A tyrosine flanked by acidic residues stands out on one loop of the target, a carboxypeptidase regulatory-like domain-containing protein from Hydrogenophaga. The binding site includes this loop and the proline-rich start of the chain.

Target sequence: MPPFLSRPAARWAPVLLTGALAWPGLSSAHSLLLVCQPAADNMVQCKGEFSDGSDAAGMAVSVKAYDERVLAKGTLGGDSTWRFHPPEGEYFVRLEDGGEHSVEVDHTDVKP

The starting design is a helical minibinder of 86 residues: MNEIILEIILIIIEIIYYLIEKKLKHNEEARQELRGLAQELREDVEYLLENGASDEEVEKAVNMLKRIIALLMAYIAEEERRQQQQ

Structure prediction before any mutation:
């Protein structure tokens, strides 16, 4: 597996039922994406979306120090974006739905 | 130079495993979290050593190591406070 690509959280339960194979419920096309770029007024703007083009508006977003202290938090707006003033030092931005989907962008990946 | 940096990361990961077990004996959840992160980084670094690494990939490995160390130190500090209250 190539390193540092987005990795889904491993959240499986073994399915013990032998029967109905609801098998084409393929969720693999529904990955969470996050892009963060410099914005006006010394801010960073992040935009989230699902890989199938679905809207991520309202999803929880946070800026965390490397020791996991929360430095800022909010939710994506109606345009699926959110802005913050970048802290000094090392941080990452985490977008998550409180369940199976999360993604992070390191501060070194904040690029125009 | 990239291979040397990656080999140093592997050495530091071994030190991290030791500290997880030595300093966090009473916090199984923290140990499981940190072991998972360290194992993933070890696997990524081993992949890069086998296949070659760009400067960017080495930088990402260093940043992930820094995250693991920062989190480990935070858990150790919390554990030491807890022990002083006993």
């Amino acid at each position: 597996m190539p390193p540092f690509l987005s990795r889904p959280a491993a959240r499986w339960a073994p399915v013990l039922l032998t029967g109905a194979l609801a098998w084409p419920g393929l969720s693999s096309a529904h990955s969470l994406l996050l892009v963060c770029q410099p914005a006006a007024d010394n801010m960073v703007q992040c935009k989230g979306e699902f890989s199938d083009g679905s809207d991520a508006a309202g999803m929880a977003v946070s800026v965390k120090a490397y020791d996991e202290r929360v430095l800022a938090k909010g939710t994506l707006g109606g345009d699926s974006t959110w802005r913050f003033h970048p802290p000094e030092g090392e941080y990452f931005v985490r977008l998550e739905d409180g369940g199976e989907h999360s993604v992070e962008v390191d501060h070194t990946d904040v690029k125009p | 130079m990239n291979e040397i940096i990656l080999e140093i990361i592997l050495i530091i990961i071994e030190i991290i495993y030791y500290l997880i077990e030595k300093k966090l004996k009473h916090n199984e959840e923290a140990r499981q979290e940190l072991r998972g992160l360290a194992q993933e980084l070890r696997e990524d670094v081993e992949y890069l050593l086998e296949n070659g690494a760009s400067d960017e990939e080495v930088e990402k490995a260093v940043n992930m190591l820094k995250r693991i160390i920062a989190l480990l130190m935070a858990y150790i500090a919390e554990e030491e406070r807890r022990q002083q209250q006993q």

All structures and changes in binding described here are computed predictions, not measurements.

The binder's second helix lies against Pro2, Pro3 and Arg7 of the target. Its third helix meets the target's loop tyrosine, Tyr66, along with Phe4, Phe92 and the acids Glu90, Glu104 and Asp109. Each mutant is made from, and compared with, the current lead, which at first is the starting design.

L48Y is predicted to bind far worse than the current lead. Leu48, on the binder's second helix, rests against target Pro3, a natural pairing of two nonpolar surfaces. With tyrosine there, no reliable bound arrangement emerges. The larger ring and its hydroxyl may not fit where the leucine does.

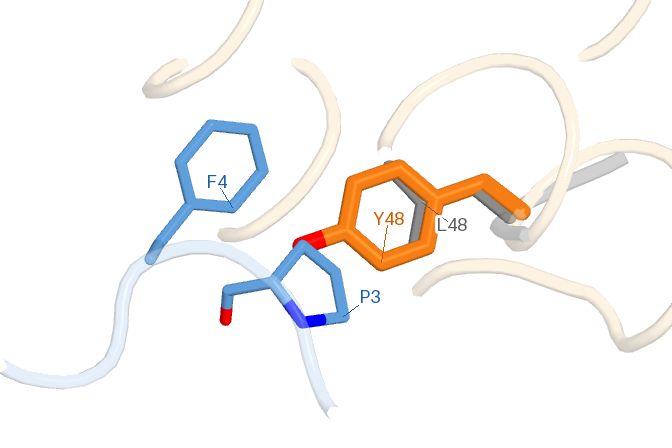
L48Y on the lead's pose, with the old side chain in gray, the new one in orange and target Pro3 and Phe4 in blue. Dashes in these pictures mark polar contacts in a single prediction; only those that persist from model to model count as bonds in the text.

The A74I mutant's predicted affinity for the target falls steeply. Ala74, on the binder's third helix, only grazes target Asp67, and the isoleucine version cannot be placed with confidence. A bulky hydrocarbon probably suits this spot poorly, since it could crowd the loop and keep water from the carboxylate.

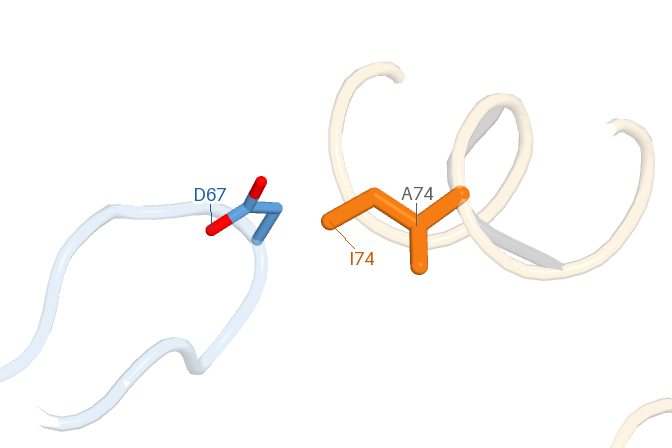
A74I laid onto the lead's pose, beside target Asp67.

D44T leaves the design a much weaker binder in the prediction. Asp44, on the binder's second helix, touches target Pro3 and forms a salt bridge with target Arg7, whereas the mutant has no well-defined binding mode. Threonine is uncharged and its branched side chain is less comfortable in a helix, either of which could contribute.

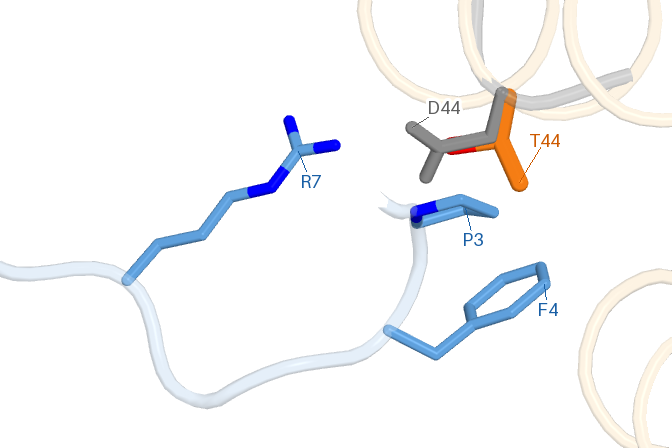
D44T laid onto the lead's pose, with target Pro3, Phe4 and Arg7.

The binder bearing R42Q is predicted to engage the target more tightly than the current lead does. Neither arginine nor glutamine at this second-helix position keeps a steady hold on the target, so the contacts do not explain the gain. R42Q is carried forward.

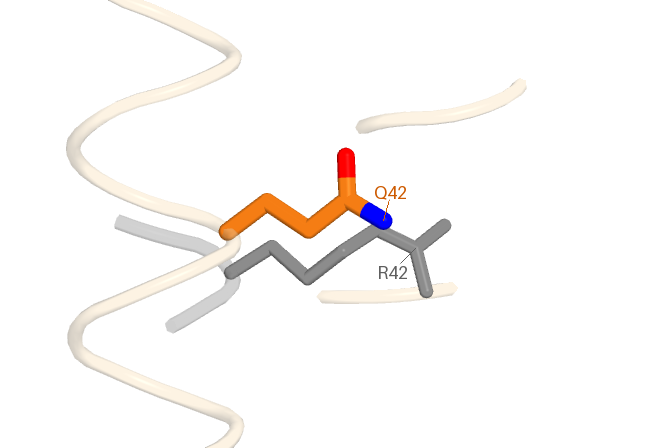
R42Q, with no target residue near enough to be drawn.

With E33H in place, the binder is expected to outbind the current lead by a wide margin. Glu33, on the binder's second helix, holds a negative charge close to target Glu68. Histidine instead lies against that glutamate and hydrogen bonds to it. The likely benefit is twofold, as a repulsion disappears and an attraction takes its place. E33H joins R42Q in the current lead.

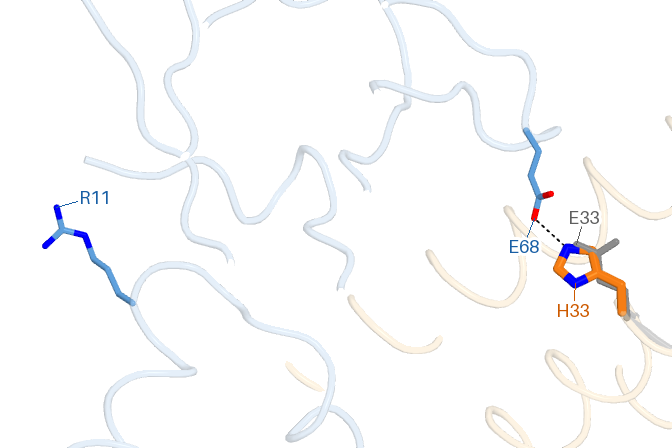
E33H with target Arg11 and Glu68.

Set against the current lead, N63R comes out about equal in predicted binding. Asn63, on the binder's third helix, merely brushes target Tyr66, Asp106 and Thr108. Arginine settles against Thr108 and forms a salt bridge with target Glu90, but the binder shifts and its Glu56 loses a salt bridge to target Lys111. Gain and loss may cancel, and the mutation is not kept.

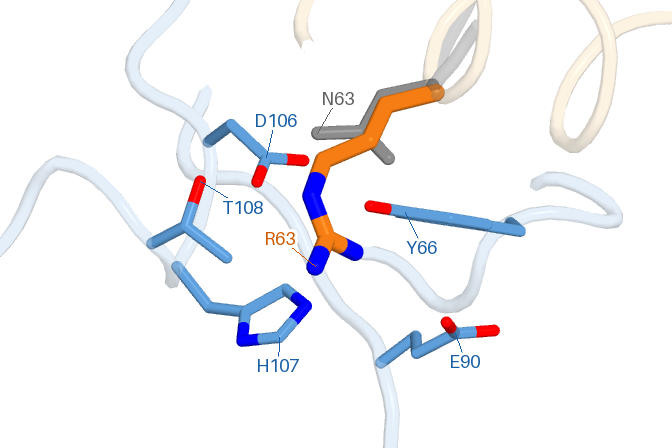
N63R among target Tyr66, Glu90, Asp106, His107 and Thr108.

The Y47W mutant's computed affinity is roughly maintained. Tyr47, on the binder's second helix, covers target Pro2 and Pro3, as aromatic rings often do with prolines. Tryptophan preserves these contacts and also reaches target Met1, which seems to add little, perhaps because chain ends tend to be mobile. The current lead retains tyrosine.

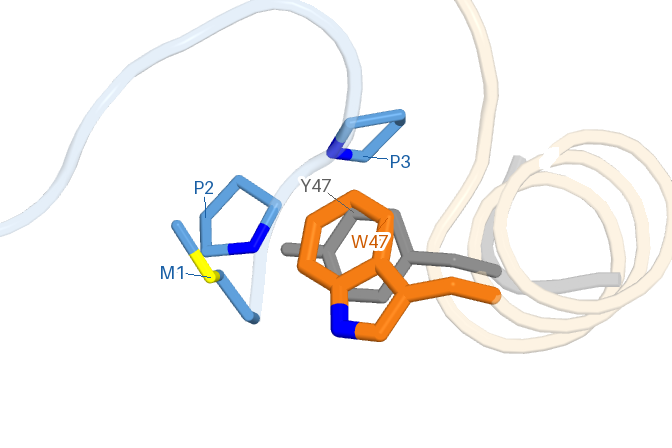
Y47W with target Met1, Pro2 and Pro3.

R67T makes for a far weaker predicted binder. Arg67, on the binder's third helix, lies against target Tyr66 and Phe92 while pairing with target Glu104. The threonine mutant finds no dependable position on the target. Arginine offers both length to cover the rings and charge to meet the acid, and a short, neutral side chain presumably does neither job.

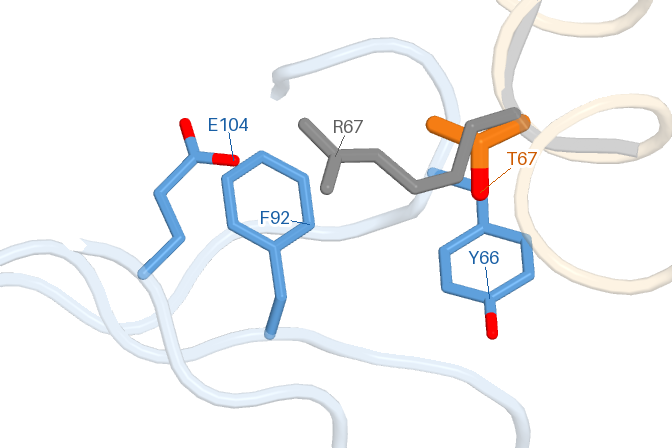
R67T laid onto the lead's pose, with target Tyr66, Phe92 and Glu104.

The binder bearing K66I is modelled as holding the target far less tightly than the current lead does. Its neighbor's pattern recurs at binder Lys66, which leans on target Tyr66 and forms a salt bridge with target Glu90. Isoleucine yields no convincing complex, suggesting that nonpolar bulk cannot replace the reach and charge of lysine.

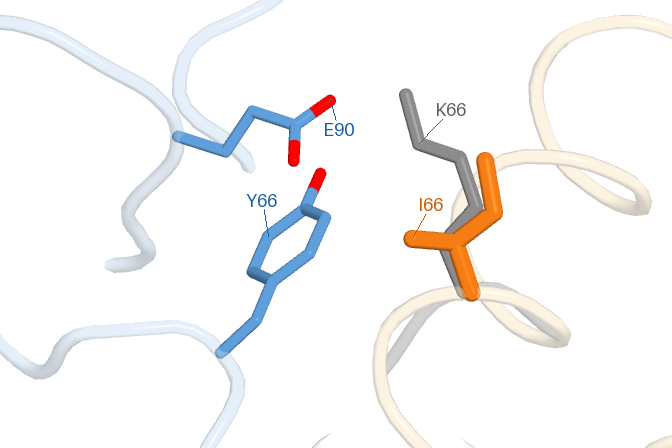
K66I laid onto the lead's pose, with target Tyr66 and Glu90.

With H33Y in place, the binder is predicted to underperform the current lead. Tyrosine, like histidine, touches target Glu68 and hydrogen bonds to it, and binder Glu40 even gains a contact with target Arg11. These contacts do not account for the decline, although the smaller histidine ring may simply fit better. The binder keeps His33.

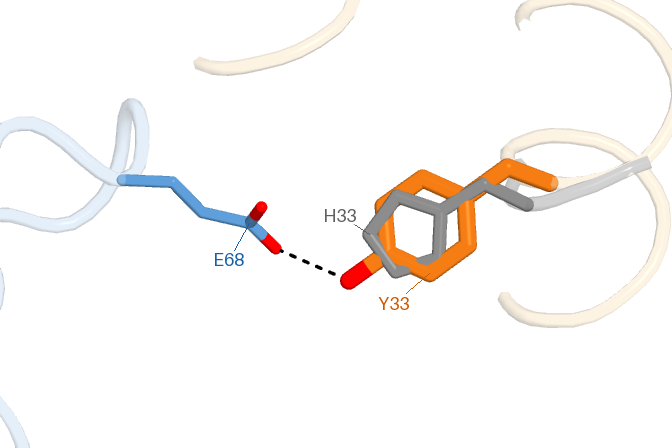
H33Y beside target Glu68.

For N63E, predicted binding is far worse than for the current lead. The light contacts of binder Asn63 give way to a complex that cannot be modelled with confidence. Glutamate would bring negative charge near target Glu90 and Asp106, so repulsion is a plausible cause, consistent with the tolerance of both neutral asparagine and positive arginine here.

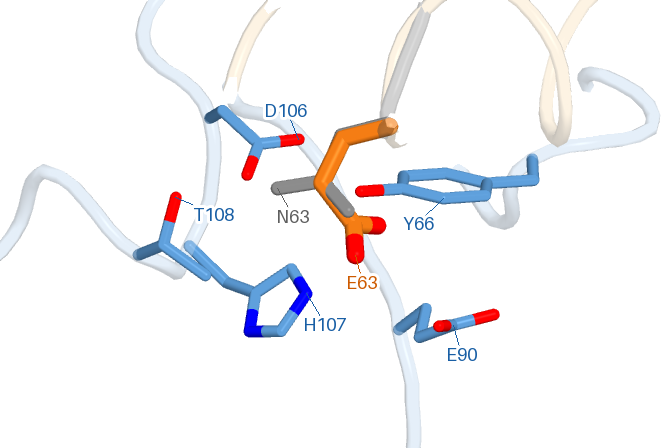
N63E laid onto the lead's pose, among target Tyr66, Glu90, Asp106, His107 and Thr108.

The E56D mutant's predicted affinity is essentially unchanged. Glu56, on the binder's third helix, has mixed surroundings, pairing with target Lys111 while sitting near the like charge of target Asp109. The shorter aspartate loses the pairing and remains near the acid. The binder also shifts, parting its Glu40, Asp44 and Tyr47 from target Arg7, Pro3 and Pro2, respectively. Why these losses cost so little is unclear, and the current lead stays as it is.

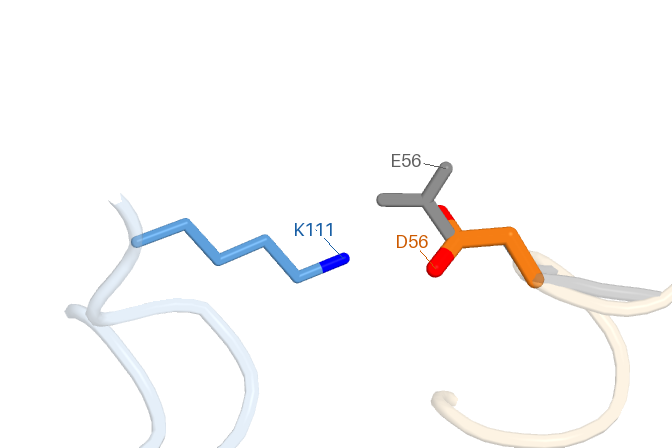
E56D near target Lys111, with the earlier binder laid onto the mutant's pose.

E56G leaves the design about as good a binder, by prediction. Glycine gives up both the attraction to target Lys111 and the repulsion from target Asp109, which may roughly offset each other. The binder again moves, breaking the salt bridge from its Glu40 to target Arg7. The mutation is not adopted.

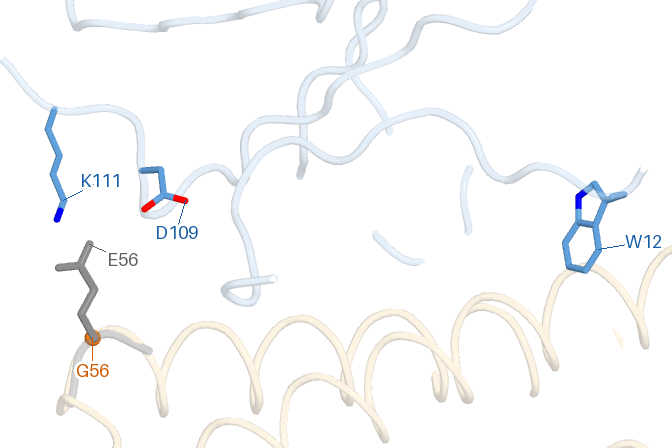
E56G with target Trp12, Asp109 and Lys111.

The binder bearing E56H is expected to engage the target about as tightly as the current lead does. Histidine trades the salt bridge with target Lys111 for a hydrogen bond to target Asp109. As the complex readjusts, binder Asn63 gains a hydrogen bond to target Asp106, while binder Leu48 leaves target Pro3. This mutation is also set aside, and position 56 appears fairly indifferent to side-chain chemistry.

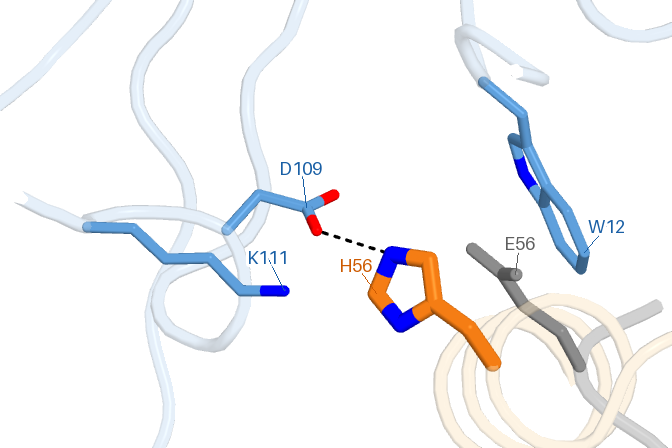
E56H with target Trp12, Asp109 and Lys111.

With L71K in place, the binder is predicted to fall far short of the current lead. Leu71, on the binder's third helix, rests against target Glu68. Lysine might seem a good partner for that acid, yet the mutant has no trustworthy bound arrangement. The leucine probably supplies a close nonpolar fit, in a spot where a partly buried charge would be costly.

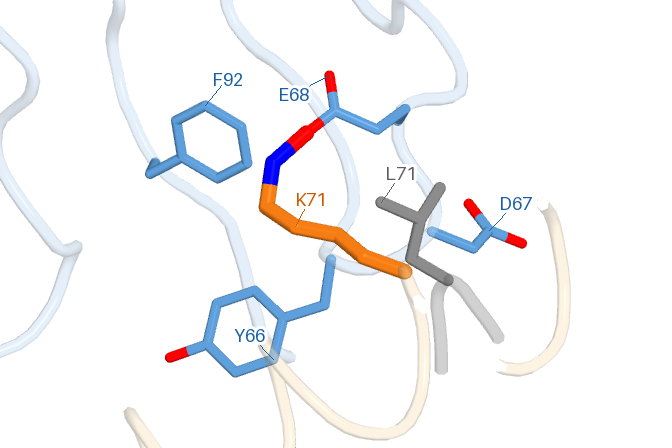
L71K with target Tyr66, Asp67, Glu68 and Phe92.

Compared with the current lead, E57Q is computed to bind about equally well. Glu57, on the binder's third helix, just skims target Phe4, and glutamine makes no lasting contact. The binder shifts, loosening its second helix from target Pro2, Pro3 and Arg7 much as with E56D, again without evident cost. The mutation is not retained.

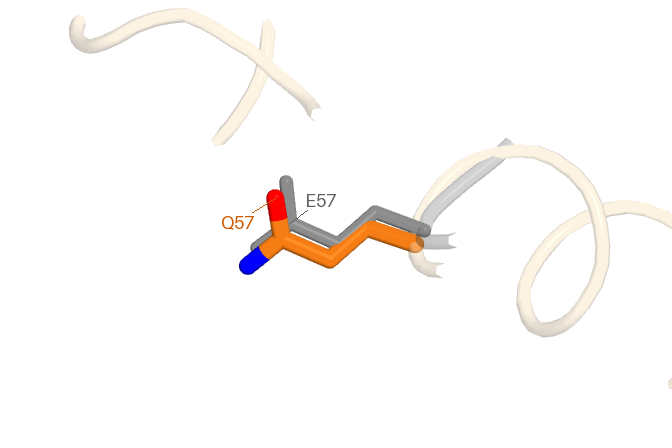
E57Q, with no target residue close enough to be shown.

The best design overall is E33H/R42Q, which is predicted to bind far better than the start and has a confidently modelled interface.

Final sequence: MNEIILEIILIIIEIIYYLIEKKLKHNEEARQHLRGLAQELQEDVEYLLENGASDEEVEKAVNMLKRIIALLMAYIAEEERRQQQQ

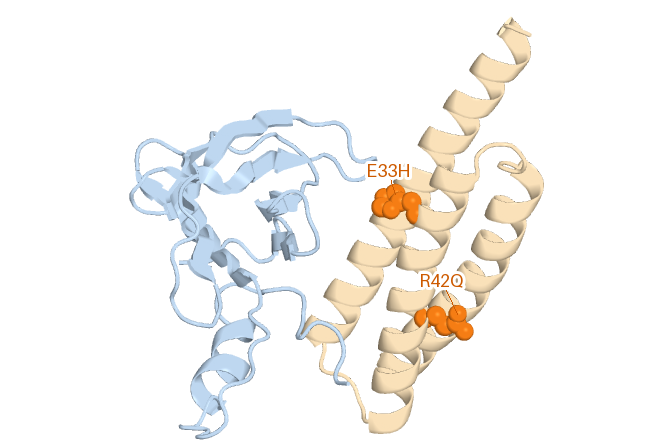
The final complex, with the target in pale blue, the binder in pale orange and the side chains of E33H/R42Q as orange spheres.

For this target, the predictions favor long, positive side chains at binder positions 66 and 67, where lysine and arginine lie against target Tyr66 and reach target Glu90 and Glu104. Beside target Glu68, they favor a compact hydrogen-bonding histidine at binder position 33 and a nonpolar leucine at 71. Facing the target's N-terminal segment, the preferred binder has an aspartate at 44 to pair with target Arg7, an aromatic ring at 47 over the prolines, and a leucine at 48. Glutamine is preferred to arginine at binder position 42 for no evident reason, while 56 and 57 tolerate the substitutions tried.

The predictions argue against acids at binder positions 33 and 63, which face acids on the target, and against added bulk at 48 and 74. They also disfavor lysine at 71, and the exchange of the charged residues at 44, 66 and 67 for neutral, branched ones.